Fitting a helical minibinder to a MoaD/ThiS family protein

The surface this binder covers is a patch of strands bearing hydrophobic side chains, bordered by loops and short helices with several charged ones. It belongs to a MoaD/ThiS family protein from Xanthomonadaceae. Every structure and change in binding described here is a prediction, not a measurement.

The target sequence: MDRKEDGAAASAPSLADVVVLIPSGLRRFTGQAGSVDVQAETVGQALRLISDQYPLLRTQMFAGDQQLRRFINVFLNSKDIRFLQQEQTPLRPQDVITILPAIAGG

The starting binder, 75 residues long: MSKEEALLLLERGEERIERAFSKRYSYYQERFEKAEEAGDGEGVKKLEKKLEKLIKMLIAVYKGYEKKKAEIESQ

Co-folded model of the target and the binder:
Amino acid sequence: MDRKEDGAAASAPSLADVVVLIPSGLRRFTGQAGSVDVQAETVGQALRLISDQYPLLRTQMFAGDQQLRRFINVFLNSKDIRFLQQEQTPLRPQDVITILPAIAGG
Amino acid sequence: MSKEEALLLLERGEERIERAFSKRYSYYQERFEKAEEAGDGEGVKKLEKKLEKLIKMLIAVYKGYEKKKAEIESQ
Repeated sequence: MDRKEDGAAASAPSLADVVVLIPSGLRRFTGQAGSVDVQAETVGQALRLISDQYPLLRTQMFAGDQQLRRFINVFLNSKDIRFLQQEQTPLRPQDVITILPAIAGG
Repeated sequence: MSKEEALLLLERGEERIERAFSKRYSYYQERFEKAEEAGDGEGVKKLEKKLEKLIKMLIAVYKGYEKKKAEIESQ
């Protein structure tokens, strides 16, 4: 039926106060924080901001050319961002971003 | 039990739940991808809703973990 977002929802993103939930295996790179508050316009911007704040987390999440590693799942609220606009997905106030490394299959 | 022991047990419990979630998520994610490749629009919609429910459960687990951790640390 409807593909996840309205086309009109592409109105220019604005800065939103959101929370990023950190998976257990990455918390040693955020000082044991299970969540990080950021202000950002898009999912990709939020991920870059936390990686700037936590350089060791950056090496776990991104390749050296700023590409999110393929085994990193990112959810916006209850949806996988691959069903949205990926890193370009706009944020709204109080959105929740969740990070989860996938278990590698064969 | 000490605060350190309580926090370790909480961490290990969450790690187990997270691993179980990842396996289940990967299973339905693979089925979603196959449904997309097959052009199965109804299957895609059903699997997307299943994935959404799983994600909601994971978020609740992480928020519950943060709350319990704060309670232990405040003792």

The binder lays two helices across the target. Each design mutates the template, meaning the best binder so far, and is compared with it.

Do Glu18 to Tyr and Phe21 to Thr give the target a stronger partner? No, a far weaker one is predicted. On the first helix, Glu18 hydrogen bonds to both the side chain and backbone of the target's Ser24. Tyrosine lies against nearby Pro23, Leu100 and Pro101 but makes neither bond. The small Thr21 also gives up phenylalanine's packing on the target's Phe75 and Leu100, so either loss could be responsible.

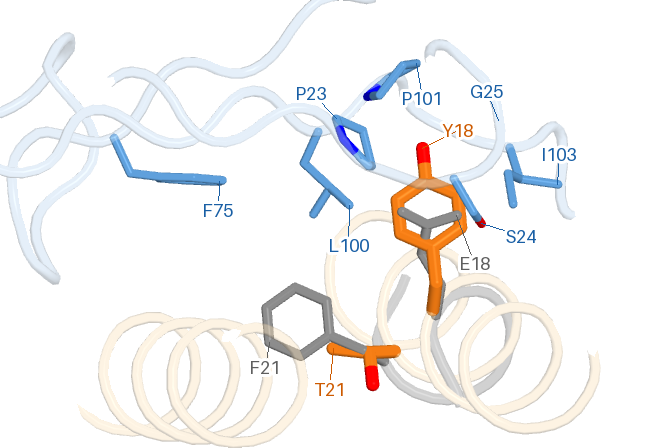
Glu18 to Tyr and Phe21 to Thr near the target's Ser24, Phe75 and Leu100, with old side chains gray, new ones orange and target residues blue. Here and below, any dashes link polar atoms that lie close in one sampled model; the text goes by what most predictions agree on, which may be fewer bonds.

If we introduce Leu51 to Phe and Leu58 to Ile on the second helix, should the binder improve? No, expect no meaningful change. Phe51 rests on the target's Phe83 as leucine does, while Ile58 leaves the target's Leu100 and only grazes Phe75. These hydrophobic swaps seem tolerated, though their effects could be cancelling.

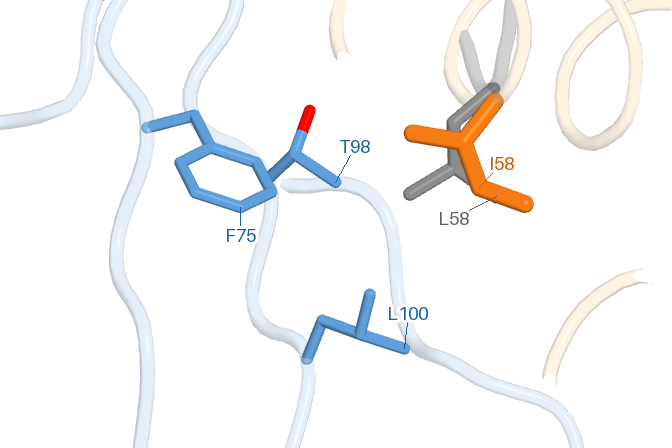
Leu58 to Ile beside the target's Phe75, Thr98 and Leu100.

Where does Glu14 to Ile with Glu18 to Tyr fall: enhancing, reducing or neutral? It is predicted to reduce affinity sharply. The template's Glu14 forms a salt bridge with the target's Arg27, so this design removes both acids facing the Ser24 and Arg27 region. No reliable bound arrangement emerges, which leaves the new contacts unknown.

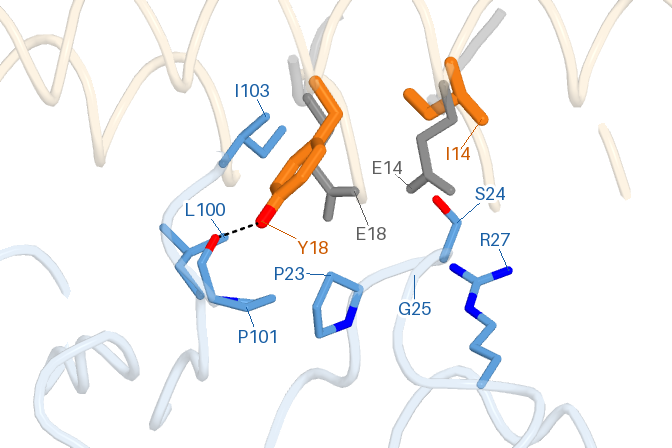
Glu14 to Ile and Glu18 to Tyr near the target's Pro23, Ser24 and Arg27.

How does a design with Glu14 to Gly and Glu18 to Arg fare? Far worse in the prediction, and again its placement is uncertain. Glycine cannot form the salt bridge and tends to loosen a helix, while arginine brings positive charge toward the target's Arg27. Both are plausible liabilities.

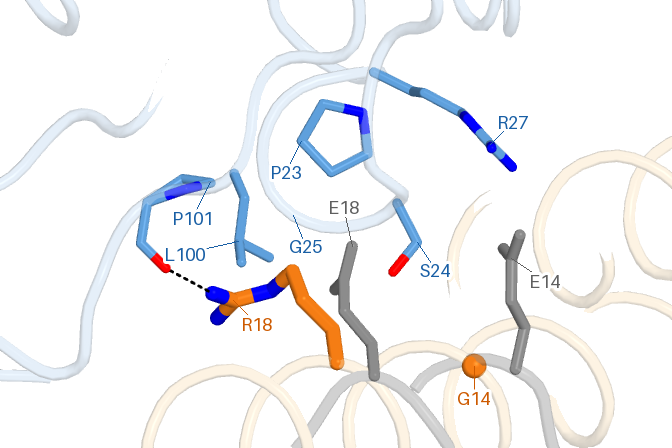
Glu14 to Gly and Glu18 to Arg near the target's Ser24 and Arg27.

Would Glu18 to Asp and Ile59 to Val make a stronger partner? No, a weaker one is expected. Aspartate keeps the charge and the bond to the target's Ser24 side chain, but loses the backbone bond and the packing on Pro23 and Leu100. Val59 only brushes the target's Asn77, where isoleucine packs. Both side chains are a carbon shorter, so reach may be the problem.

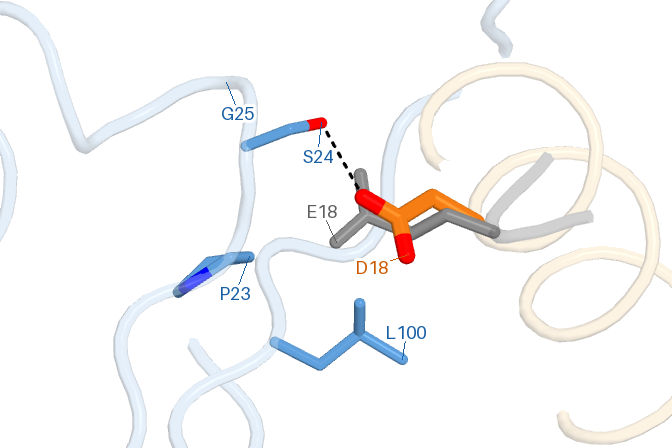
Glu18 to Asp beside the target's Pro23, Ser24 and Leu100.

Should we expect an improvement from Glu18 to Trp and Glu66 to His? No, expect a steep decline. Tryptophan covers the target's Pro23, Ser24 and Arg27 without glutamate's hydrogen bonds, and His66 loses touch with the target's Gly34. Farther off, the binder's Phe32 and Leu51 come away from the target's Phe83, suggesting that the whole binder shifts.

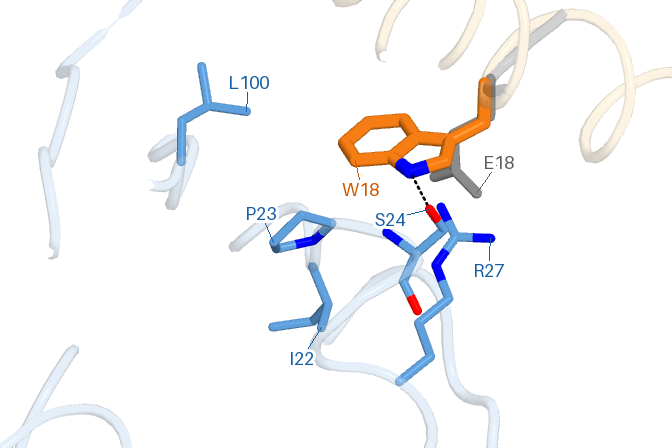
Glu18 to Trp near the target's Pro23, Ser24 and Arg27, with the old binder laid onto the new pose.

Is the pairing of Glu15 to Ala and Phe32 to Tyr enhancing, reducing or neutral? It is predicted to enhance affinity. Position 15 hardly meets the target's Ser24 either way, and Tyr32 keeps an aromatic ring on the target's Phe83. The new feature is a salt bridge from the binder's Glu11 to the target's Arg27, though neither mutation can be credited alone. Both join the template.

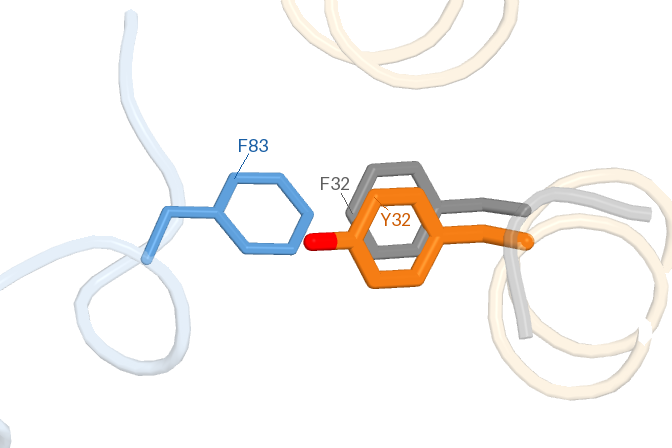
Phe32 to Tyr beside the target's Phe83.

How do Lys23 to Tyr and Tyr32 to Leu fare against this new template? They are predicted to fare worse. Lys23 only skims the target's Ile103, and tyrosine finds no lasting contact. Leu32 still reaches the target's Phe83, but the binder's Leu51 no longer does. An aromatic ring at 32 may hold this cluster together better.

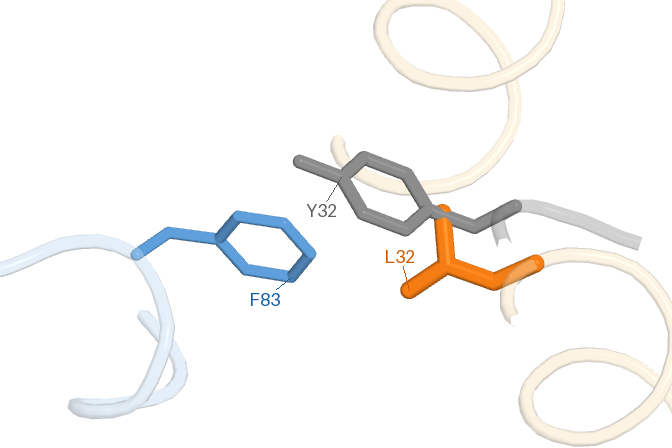
Tyr32 to Leu beside the target's Phe83.

Does the target get a stronger partner from Glu48 to Lys and Tyr62 to His? Yes, a stronger one is predicted. Glu48 has only a glancing contact with the target's Lys79, whereas the long Lys48 lies against Phe83. His62 gives up tyrosine's packing on the target's Pro23 and Thr98, keeps Leu21, and hydrogen bonds to Arg27 and the Gly34 backbone. The smaller, polar ring appears to suit this edge, though Lys48 may contribute too. The binder's Glu18 also forms a salt bridge with Arg27 as Glu11 lets go. Both mutations are carried forward.

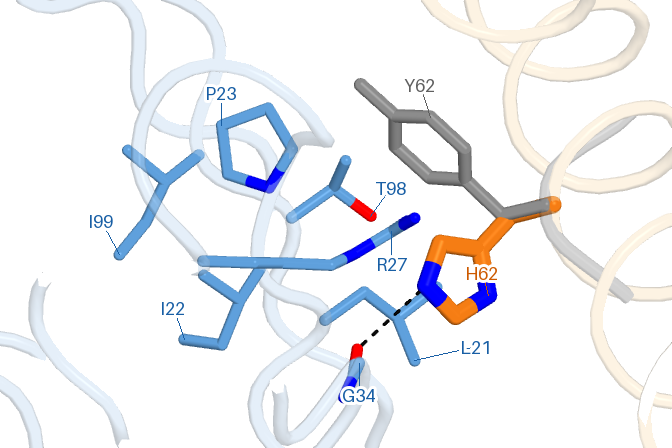
Tyr62 to His among the target's Leu21, Pro23, Arg27 and Gly34.

Should the binder improve with Glu14 to Arg and Tyr27 to Leu? No, expect a large decline. The binder's position 27 stays clear of the target, but Arg14 replaces a salt bridge with a like charge beside the target's Arg27. The binder's His62 also loses its hydrogen bonds. Repulsion is the likeliest explanation.

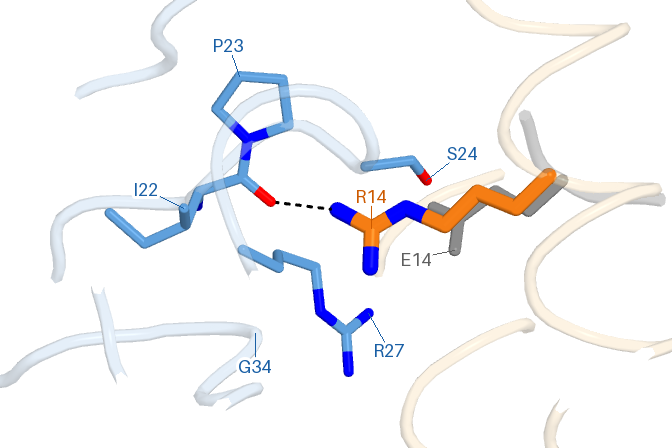
Glu14 to Arg near the target's Ser24 and Arg27.

How should we class Ile55 to Asn together with Glu66 to Thr? As strongly affinity-reducing, by prediction. Ile55 sits against the target's Phe75 and the Ser78 to Asp80 loop. Asparagine keeps Phe75 and bonds to the Ser78 backbone, but puts a polar amide against an aromatic ring. Thr66 leaves the target's Gly34, and the binder's His62 loses its hydrogen bonds, so the damage could come from either site.

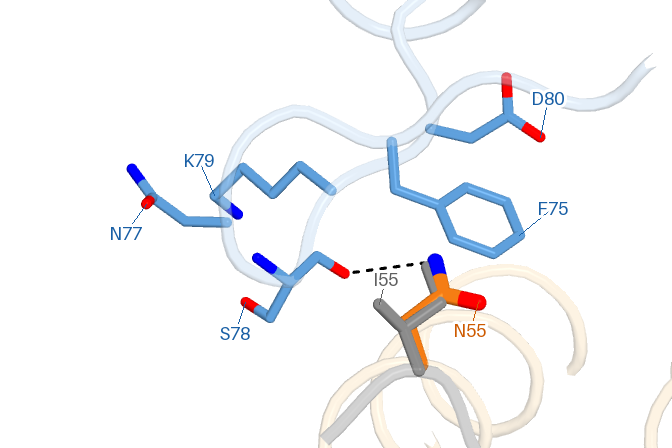
Ile55 to Asn beside the target's Phe75, Ser78, Lys79 and Asp80.

How does Ile55 to Val fare on its own? About equally, the prediction says. Valine keeps the target's Phe75 and Ser78 while releasing Lys79 and Asp80, just as asparagine does. Those two contacts therefore look dispensable, and hydrophobic character may matter more here than size. The template keeps isoleucine.

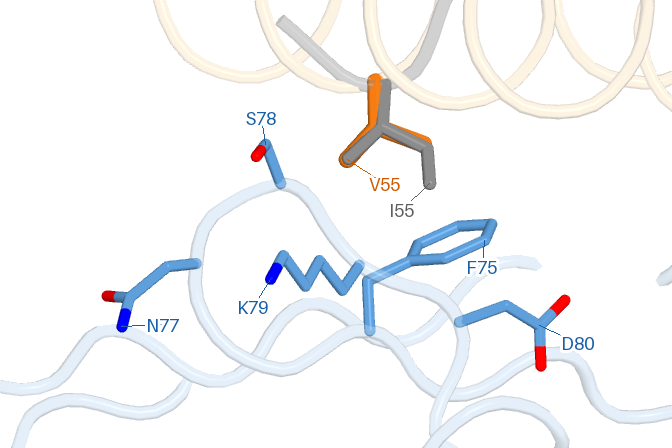
Ile55 to Val beside the target's Phe75 and Ser78.

Do Tyr65 to Gln and Glu66 to Gln yield a stronger partner? No, a weaker one is computed. Tyr65 both lies against the target's Arg27 and hydrogen bonds to it, and glutamine does neither. Gln66 keeps only a faint touch on the target's Gly34. Together they seem to loosen this end of the second helix.

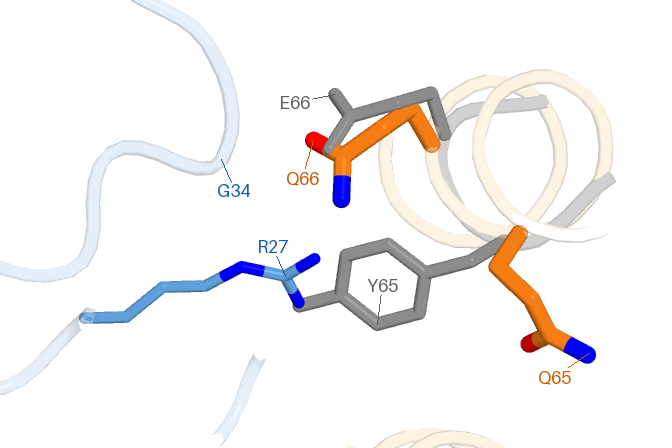
Tyr65 to Gln and Glu66 to Gln near the target's Arg27 and Gly34.

If we change Ser22 to Ala, should we expect improvement? No, expect much the same binding. Alanine loses serine's hydrogen bonds to the backbone of the target's Pro101 and Ile103, but still nestles against Leu100 and Ile103. Its liking for helices may offset the loss, or the bonds may add little.

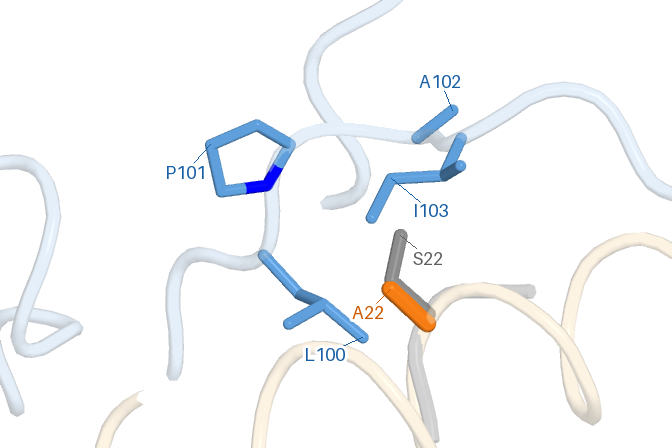
Ser22 to Ala beside the target's Leu100, Pro101 and Ile103.

Is Lys56 to Gln enhancing, reducing or neutral? It is predicted to be affinity-neutral. Both side chains rest on the target's Ser78, which suggests that this contact needs no positive charge.

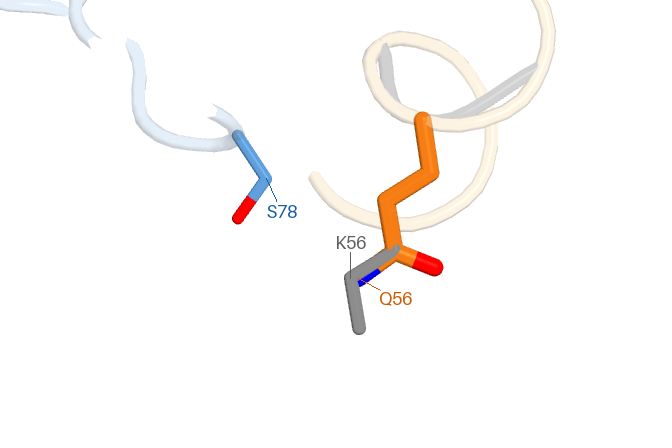
Lys56 to Gln beside the target's Ser78.

How does the binder fare with Glu11 to Asp and Glu18 to Asp? Far worse, as modelled. Position 11 is marginal before and after. Asp18 touches the target's Leu100 but loses the hydrogen bonds to Ser24 and the salt bridge with Arg27. As in the earlier aspartate design, the right charge on a shorter side chain seems insufficient.

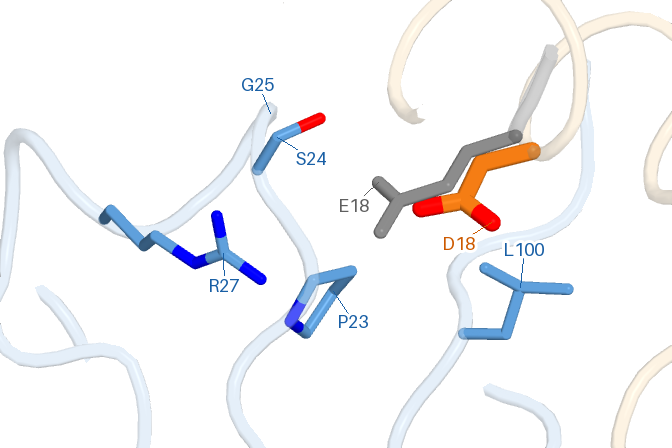
Glu18 to Asp near the target's Ser24, Arg27 and Leu100.

Does Leu51 to Met give the target a stronger partner? Yes, a stronger one is predicted, and this time a single mutation is responsible. Both residues pack on the target's Phe83, but flexible, sulfur-bearing methionine may fit the ring more closely. Nearby, the target's Lys79 now meets the binder's Glu52 instead of Ile55. The contacts alone do not settle the cause. Met51 enters the template.

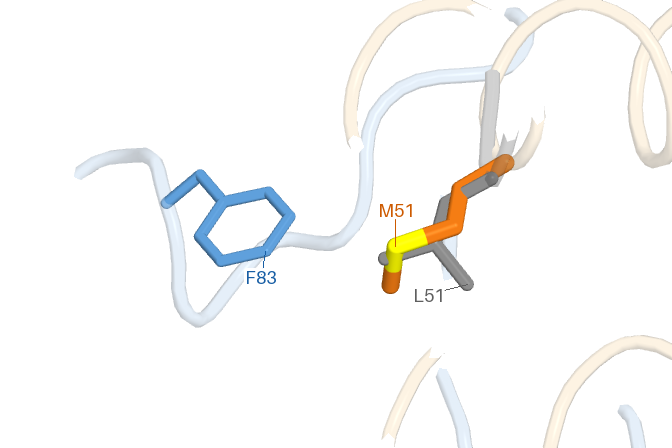
Leu51 to Met beside the target's Phe83.

Should Lys45 to Glu and Ala70 to Lys improve the binder? No, expect no real difference. Both alter charge on the second helix, but neither position holds a contact with the target before or after.

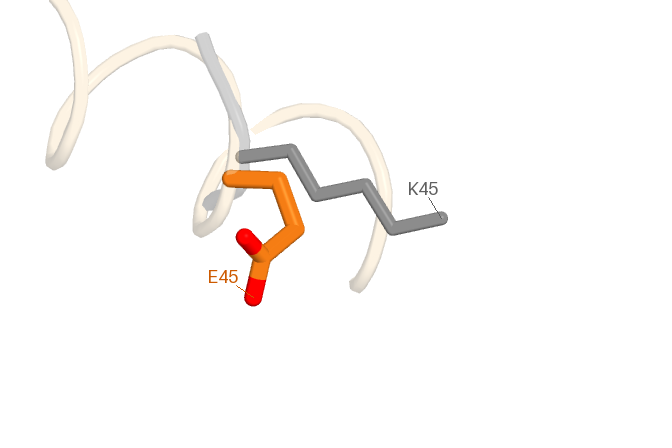
Lys45 to Glu, with no target residue close enough to draw.

Are Tyr28 to Leu and Leu47 to Val enhancing, reducing or neutral? Together they are predicted to be neutral. Neither position engages the target directly. Small rearrangements nearby, including a hydrogen bond from the binder's Gln29 to the target's Asn73, bring no evident benefit, and the template stands.

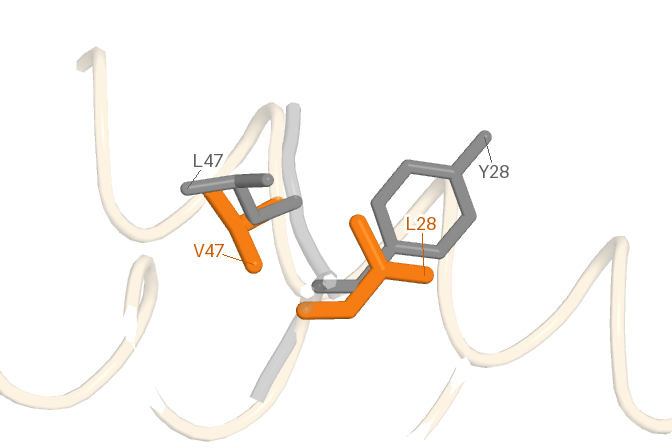
Tyr28 to Leu and Leu47 to Val, with no target residue close enough to draw.

The best design overall carries Glu15 to Ala, Phe32 to Tyr, Glu48 to Lys, Leu51 to Met and Tyr62 to His. It is predicted to bind far better than the starting binder, with a confidently modelled interface.

Its sequence: MSKEEALLLLERGEARIERAFSKRYSYYQERYEKAEEAGDGEGVKKLKKKMEKLIKMLIAVHKGYEKKKAEIESQ

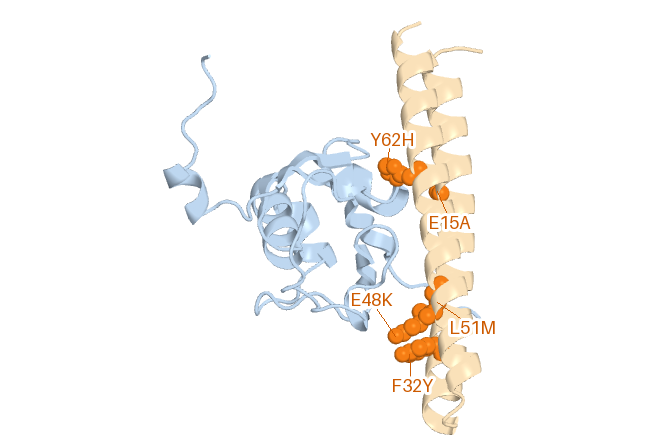
The final complex, with the target pale blue, the binder pale orange and side chains that differ from the start as orange spheres.

Around the target's Ser24 and Arg27, the predictions favor glutamates at binder positions 14 and 18. Every design replacing either one declines, although always with a second mutation present. Position 18 appears to need both charge and reach, so avoid aromatic rings, arginine and aspartate there, and keep positive charge away from 14. On the same edge, His62, Tyr65 and Glu66 are the favored set for meeting the target's Arg27 and Gly34.

Across the target's Phe75 and Leu100, the predictions favor hydrophobic side chains at binder positions 21, 55 and 58, with valine acceptable at 55 and small polar replacements suspect. Around the target's Phe83, they favor an aromatic ring at 32, lysine at 48 and, most clearly, methionine at 51. Positions 22 and 56 tolerate modest swaps, while the changes tried at 28, 45, 47 and 70, away from the contact surface, offer no predicted gain.